# Designing a minibinder for a Sphingobacterium lipocalin-like protein

The binder covers a surface built mostly from β-strands, where aromatic and aliphatic side chains lie among many acidic ones. That surface belongs to the target, a lipocalin-like domain-containing protein from Sphingobacterium.

Target sequence: MKTLHVKHKPHSLWLTMCFFILLFTGCSKDNDFIDENDAKKTAESIVGKWNLEKLVNQEIPGTTDTYTGKNGEWAEFKKDGTGSQRWDEGDGSFDLEPFTWKVRADKLIFKENGDDDEEAFTIIKLTTQELVFKGEGTYKNGDGKDIKWIETYYLKK

Starting binder, 74 residues: MEIKRVIVKTPDGRYYLVEQKDDRVRGYLVDKEGNILRKLSRFKAKRKNLTDEQLALFVPYLDLGIMFGREPPV

Here is the predicted structure of the unmutated complex.
Amino acid sequence: MKTLHVKHKPHSLWLTMCFFILLFTGCSKDNDFIDENDAKKTAESIVGKWNLEKLVNQEIPGTTDTYTGKNGEWAEFKKDGTGSQRWDEGDGSFDLEPFTWKVRADKLIFKENGDDDEEAFTIIKLTTQELVFKGEGTYKNGDGKDIKWIETYYLKK
Amino acid sequence: MEIKRVIVKTPDGRYYLVEQKDDRVRGYLVDKEGNILRKLSRFKAKRKNLTDEQLALFVPYLDLGIMFGREPPV
């Protein structure tokens, strides 16, 4: 591994680089109608505590990596639009990280407290036992080739 | 509070930005100009004010998840 140190410059770059994987609301408004009852029913079905089964991270072209959820790693979605996630810190302790969330159409919109931006995930599966959602996007690598990335969260009761 | 940043180039030609705000560390895939391409893993570091060298130790662990945090190397 080769390391090149360069300190980053002004934060204004960050404001203009607001996350391309954030927010698909502009795209979803092409039809001008969103059924609020379906989103409300979806949100009600998400409410509760879900254990992390696995996280699958893909790049296309590229590789696939899987993280298997540990006992005690979970996300709890509360009816009031708040939630908490728990993960292993590696020293035998667990961290609880608060977040806010909402559903718009088939999107689970997620924001950790302290973050500047929301993250939009697409809900793939939602049953009484399974909640599967993914984030996705594209970028150009150093050779100018398009790389698609997909990260898929598999949660279970 | 000071935000610490380091850009690390790996042998495969990728550039990673590692950013620390207090005890929170997050990685990003960036281009050579430092523009963010992809948000990557987040960690709760064991201490604030890591050195650039210590922040670079996070690079091998930046392969996962926007949502759930990961075990920090330091």
């Amino acid at each position: 591994m080769k390391t090149l140190h360069v300190k980053h410059k002004p934060h204004s770059l960050w404001l203009t680089m607001c996350f391309f994987i954030l927010l698909f609301t502009g795209c979803s408004k092409d039809n001008d109608f969103i059924d609020e009852n379906d989103a409300k029913k979806t949100a009600e079905s998400i409410v509760g505590k879900w254990n992390l089964e696995k996280l699958v991270n893909q790049e296309i072209p590229g590789t696939t990596d899987t993280y298997t959820g540990k006992n005690g790693e979970w996300a709890e979605f509360k009816k009031d639009g708040t939630g908490s996630q728990r993960w292993d810190e590696g020293d035998g302790s667990f961290d609880l990280e608060p977040f806010t969330w909402k559903v718009r159409a088939d999107k689970l919109i997620f924001k950790e407290n302290g973050d500047d931006d929301e993250e939009a995930f697409t809900i793939i599966k939602l049953t009484t036992q399974e909640l599967v959602f993914k984030g996705e996007g594209t970028y150009k690598n150093g050779d100018g080739k398009d790389i698609k990335w997909i990260e898929t969260y598999y949660l279970k009761k | 509070m000071e935000i610490k940043r380091v850009i690390v180039k790996t042998p495969d030609g990728r550039y990673y930005l590692v950013e620390q705000k207090d005890d929170r560390v997050r990685g990003y895939l960036v281009d050579k100009e430092g523009n963010i391409l992809r948000k990557l893993s987040r960690f709760k570091a064991k201490r604030k004010n890591l050195t650039d060298e210590q922040l670079a130790l996070f690079v091998p662990y930046l392969d996962l998840g926007i949502m759930f945090g990961r075990e920090p190397p330091v």

All structures and outcomes here are computed predictions, and none has been confirmed by experiment. Each candidate makes one mutation in the binder and is compared with the parent sequence, the best design up to that point.

## G65F

Q: What happens when loop residue G65 becomes phenylalanine?

A: The candidate ranks worse. Glycine only grazes the target, whereas the ring rests against target L55, N57, D65 and Y67. However, binder D63 loses its backbone hydrogen bond to target N57, and binder L64 leaves target Y67. The added bulk seems to disturb its neighbours.

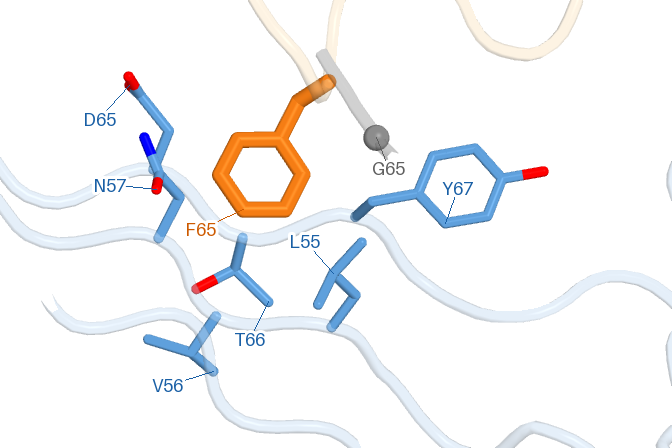
G65F near target L55, N57, D65 and Y67, with the old side chain gray, the new one orange and target residues blue. In every panel, a dashed line is a polar contact in that particular model; the description keeps to bonds found in a majority of the models.

## V59E

Q: How does V59E, in the binder's helix, fare?

A: It ranks far worse. Valine has no lasting target contact, yet glutamate leaves the binder without a reliably predicted placement. The charge may upset the binder's own packing.

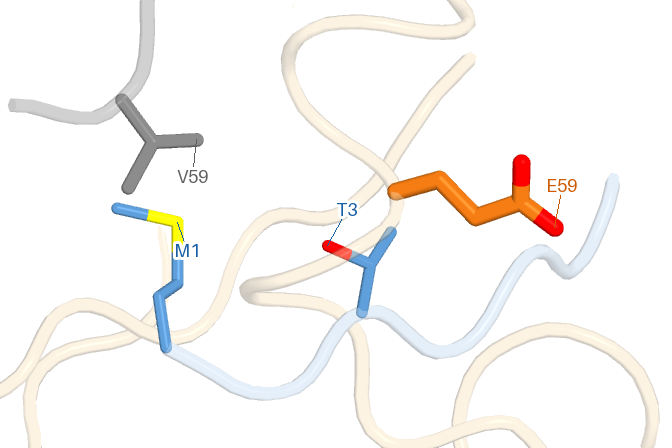
V59E, overlaid on the earlier pose, near target M1 and T3.

## G65Y

Q: What about tyrosine at position 65?

A: G65Y is predicted to weaken binding. The ring finds no stable partner, the binder shifts, and the backbone bond from binder D63 to target N57 is again lost. This loop may have little room for an aromatic here.

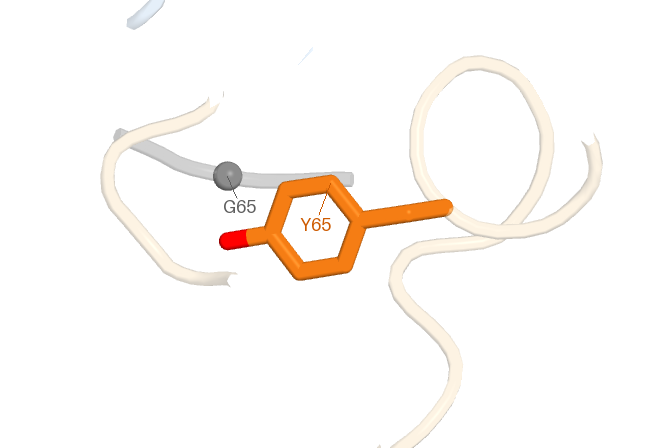
G65Y, with no target residue close enough to draw.

## R24Y

Q: What does R24Y do on the third strand?

A: It ranks better and becomes the parent sequence. Arginine's salt bridge with target E97 gives way to a tyrosine that both lies against that glutamate and hydrogen-bonds to it. Binder R26 and K39 also gain salt bridges with target D115, so the benefit may come partly from neighbours settling against the acidic loop.

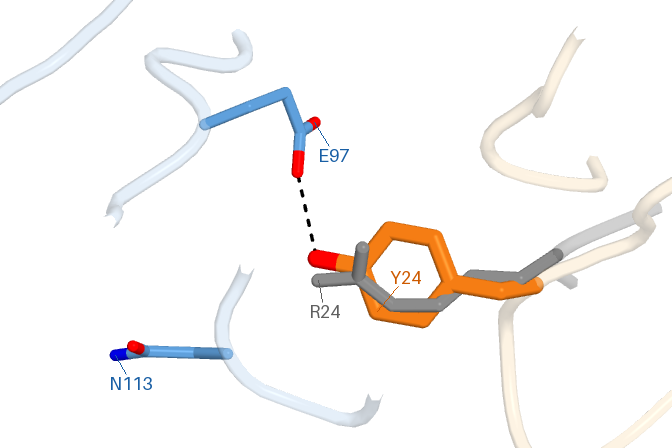
R24Y with target E97 and N113.

## G65F again

Q: How does G65F behave in the new parent sequence?

A: Here it ranks far worse. Glycine's light contact is replaced by a ring with no consistent partner, the binder moves, and its L64 loses target Y67. Bulk again appears to disrupt the loop.

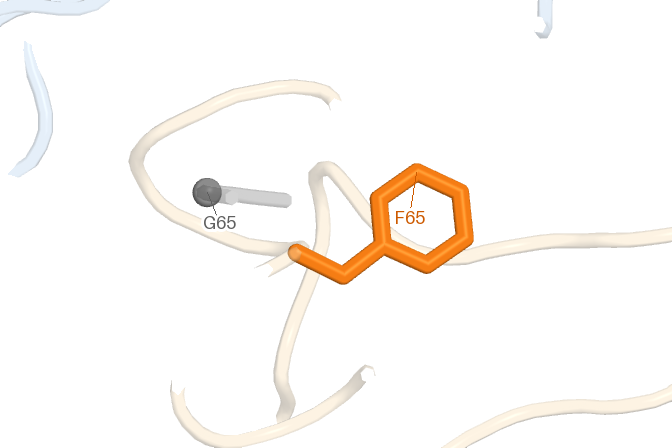
G65F, with no target residue within drawing distance.

## M67F

Q: And phenylalanine in place of the loop's M67?

A: Binding is predicted to weaken. Methionine nestles among target F110, F121, F133 and Y153. The ring adds target A75, Q85 and F99, but loses F121 as the binder shifts. A flexible chain probably fits this aromatic pocket more easily.

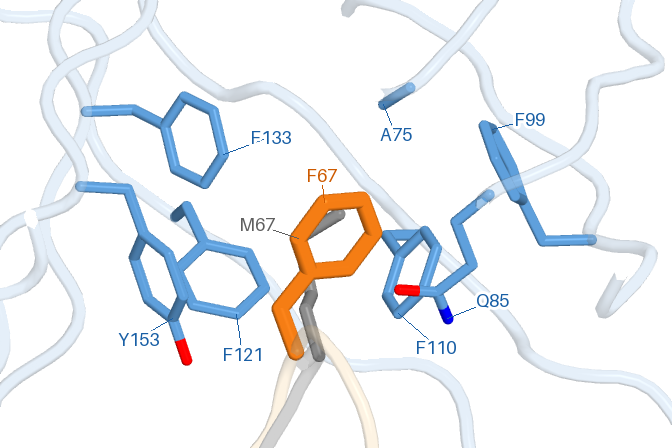
M67F among target F99, F110, F121, F133 and Y153.

## K39S

Q: What follows from K39S on the fourth strand?

A: The candidate ranks far worse. Lysine forms salt bridges with target D115 and E119, and with serine no dependable pose emerges. Serine presumably lacks the reach and charge this acidic patch calls for.

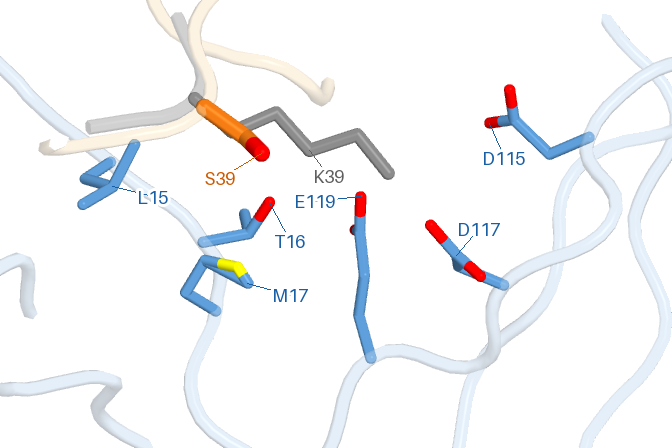
K39S with target D115, D117 and E119.

## D12L

Q: How does the loop mutation D12L compare?

A: It ranks far worse. Aspartate sits against target K9, while leucine holds no target contact and the binder docks differently. Losing so small a contact does not readily explain the drop.

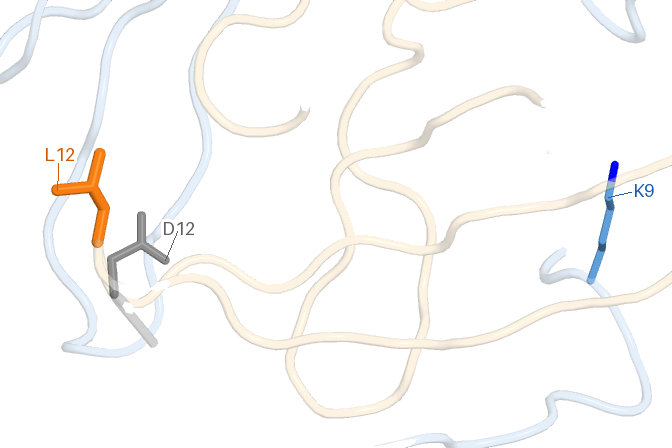
D12L beside target K9.

## V6A

Q: What is the effect of V6A on the first strand?

A: The ranking is about the same, and the parent sequence stays. Valine touches target L4 and alanine does not, which suggests that this contact contributes little.

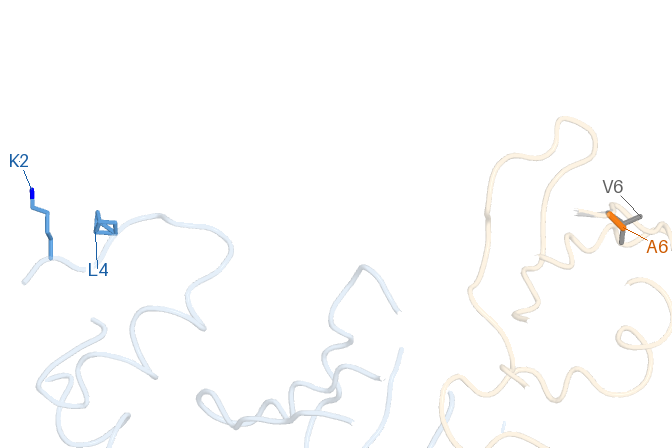
V6A near target K2 and L4.

## Y16Q

Q: Where does Y16Q, on the second strand, rank?

A: It ranks far worse. Tyrosine's contact with target P10 disappears, and binder L64, M67 and F68 lose target Y67, F121 and L155, respectively. The ring may help support the binder's hydrophobic loop.

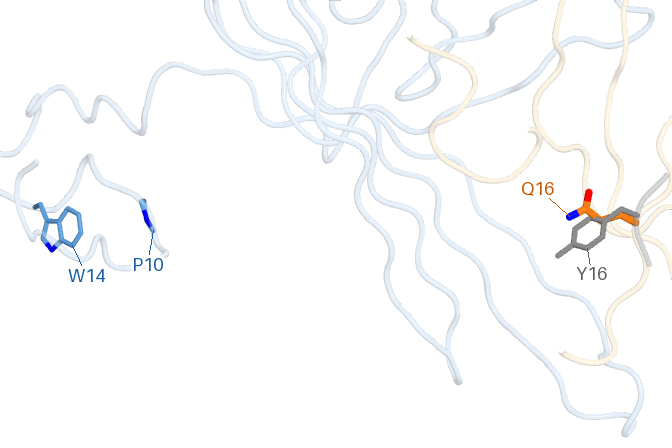
Y16Q near target P10 and W14.

## R38Q

Q: What if R38, on the fourth strand, becomes glutamine?

A: Predicted binding weakens sharply. Arginine hydrogen-bonds to target N57, pairs with the charge of E59 and leans on W149. Shorter, neutral glutamine cannot form the salt bridge, which may be why no trustworthy pose is found.

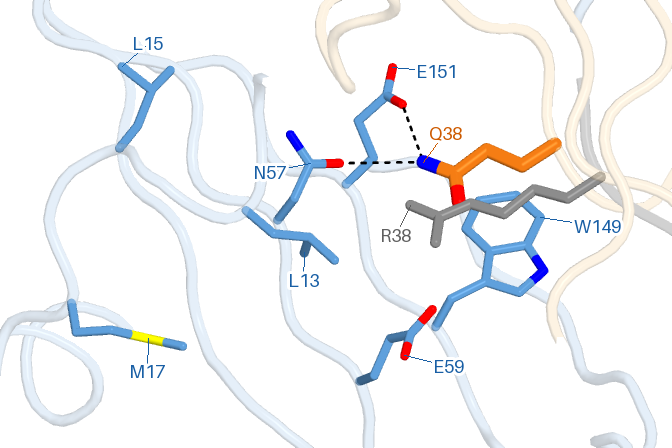
R38Q with target N57, E59, W149 and E151.

## L37E

Q: How does L37E fare on the same strand?

A: This candidate ranks far worse. Glutamate keeps leucine's contact with target Y139 and even adds a hydrogen bond to the backbone of target K140. A plausible cost is placing a negative charge against an aromatic ring on an already acidic target.

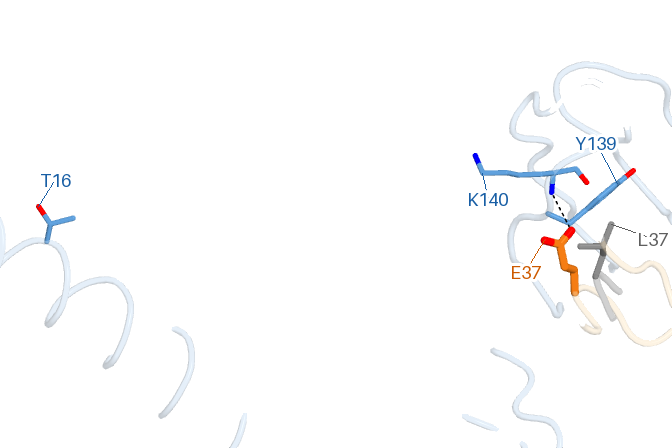
L37E with target Y139 and K140.

## R38P

Q: What does proline do at position 38?

A: R38P ranks far worse. The binder has no convincing placement without arginine's links to target N57, E59 and W149. Proline lacks the charge and may also distort the strand.

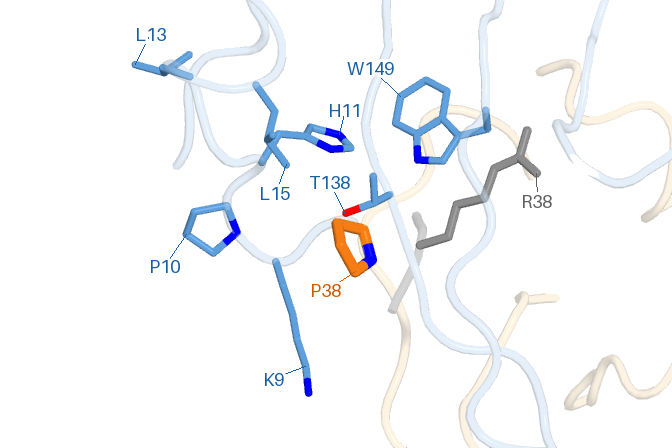
R38P near target T138 and W149.

## F68L

Q: What comes of changing the loop's F68 to leucine?

A: It is predicted to weaken binding. Phenylalanine fits against target L52, W74, Y153 and L155, whereas leucine meets W87 instead. The smaller side chain apparently cannot fill the same hydrophobic space.

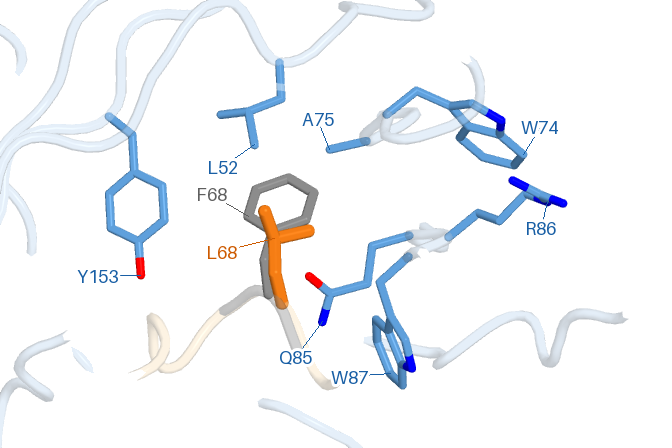
F68L among target L52, W74, W87 and Y153.

## L40F

Q: And L40F on the fourth strand?

A: The mutation ranks worse. Neither side chain keeps in touch with the target, so the contacts offer no explanation.

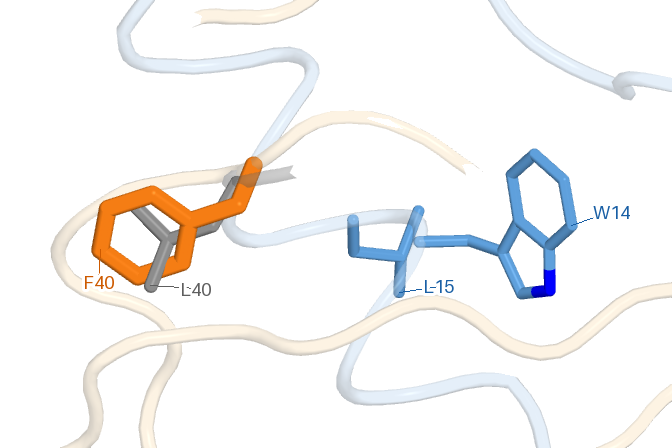
L40F near target W14 and L15.

## R42A

Q: What happens with R42A, further along that strand?

A: It ranks better and is carried forward as the parent sequence. Arginine lies against target W87 and forms salt bridges with E97, E112 and D115, while alanine merely brushes W87 and E112. Binder Y24 now trades its hydrogen bond to target E97 for bonds to E112 and D115, and rests on G114. Removing arginine may give the tyrosine room to settle.

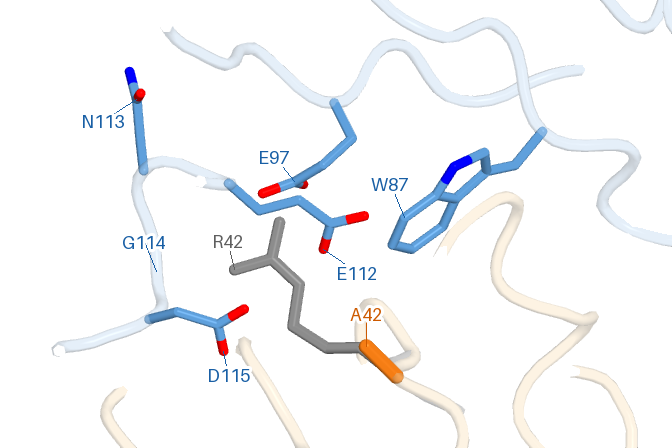
R42A with target W87, E97, E112 and D115.

## R38N

Q: How does asparagine do at position 38?

A: R38N ranks far worse, with no reliable pose. In this parent sequence, arginine bridges to target E59 and E151, bonds to N57 and contacts Y139 and W149. As with glutamine and proline, the missing length and charge are the likely cause.

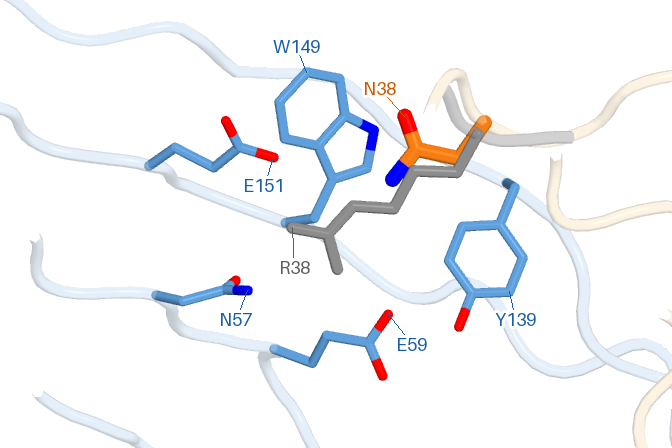
R38N, overlaid on the earlier pose, near target N57, E59, W149 and E151.

## Y24R

Q: What does returning position 24 to arginine do?

A: Y24R ranks far worse. Arginine makes salt bridges with target E97 and E112, but gives up tyrosine's contacts with G114 and D115. This suggests that the gain from A42 depends on having Y24.

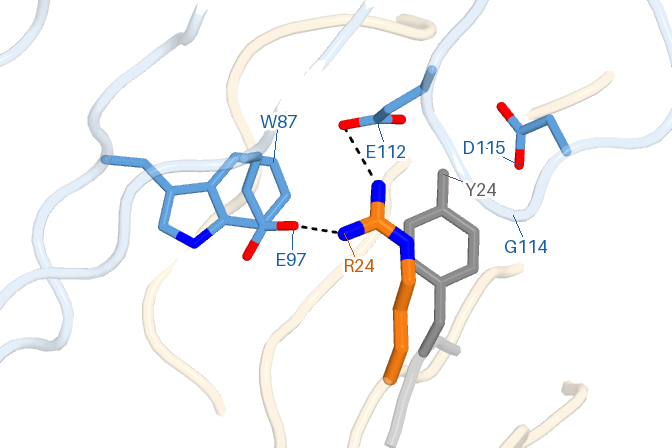
Y24R with target E97, E112, G114 and D115.

## The overall best design

The best design carries R24Y and R42A. It ranks far better than the starting binder, and its interface is predicted with confidence.

Final sequence: MEIKRVIVKTPDGRYYLVEQKDDYVRGYLVDKEGNILRKLSAFKAKRKNLTDEQLALFVPYLDLGIMFGREPPV

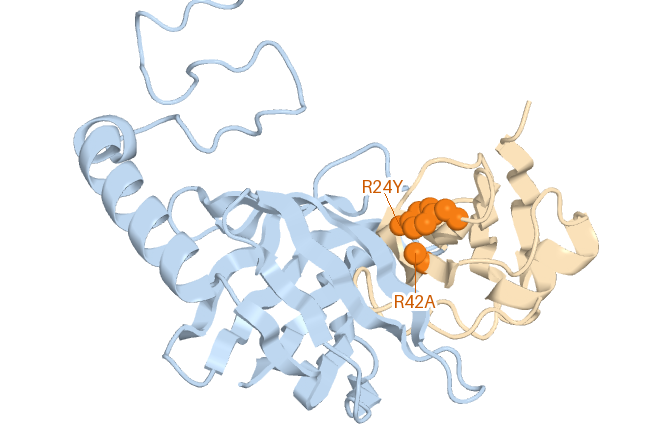
The final complex, with the target pale blue, the binder pale orange and the side chains at mutated positions 24 and 42 as orange spheres.

## What this target wants from a binder

The predictions favor long, positive side chains at particular sites: binder R38 facing target E59, E151 and W149, and binder K39 facing target D115 and E119. Charge is not preferred everywhere, however. Around target E97, E112 and D115, they favor tyrosine at binder position 24 paired with a small alanine at 42.

In the binder's loop, flexible M67 and aromatic F68 suit the target's hydrophobic pocket, with glycine kept at 65. Binder L64 and I66 also pack against the target, though neither is varied here. Outside that loop, the predictions favor leucine at 37 against target Y139, and retaining binder D12, Y16, L40 and V59.

The changes to avoid are aromatic rings at 65 or 67, shorter neutral residues at 38 or 39, leucine at 68, and glutamate at 37 or 59. Extra contacts at a mutated position do not guarantee a better ranking, so each mutation is best judged together with what its neighbours gain or lose.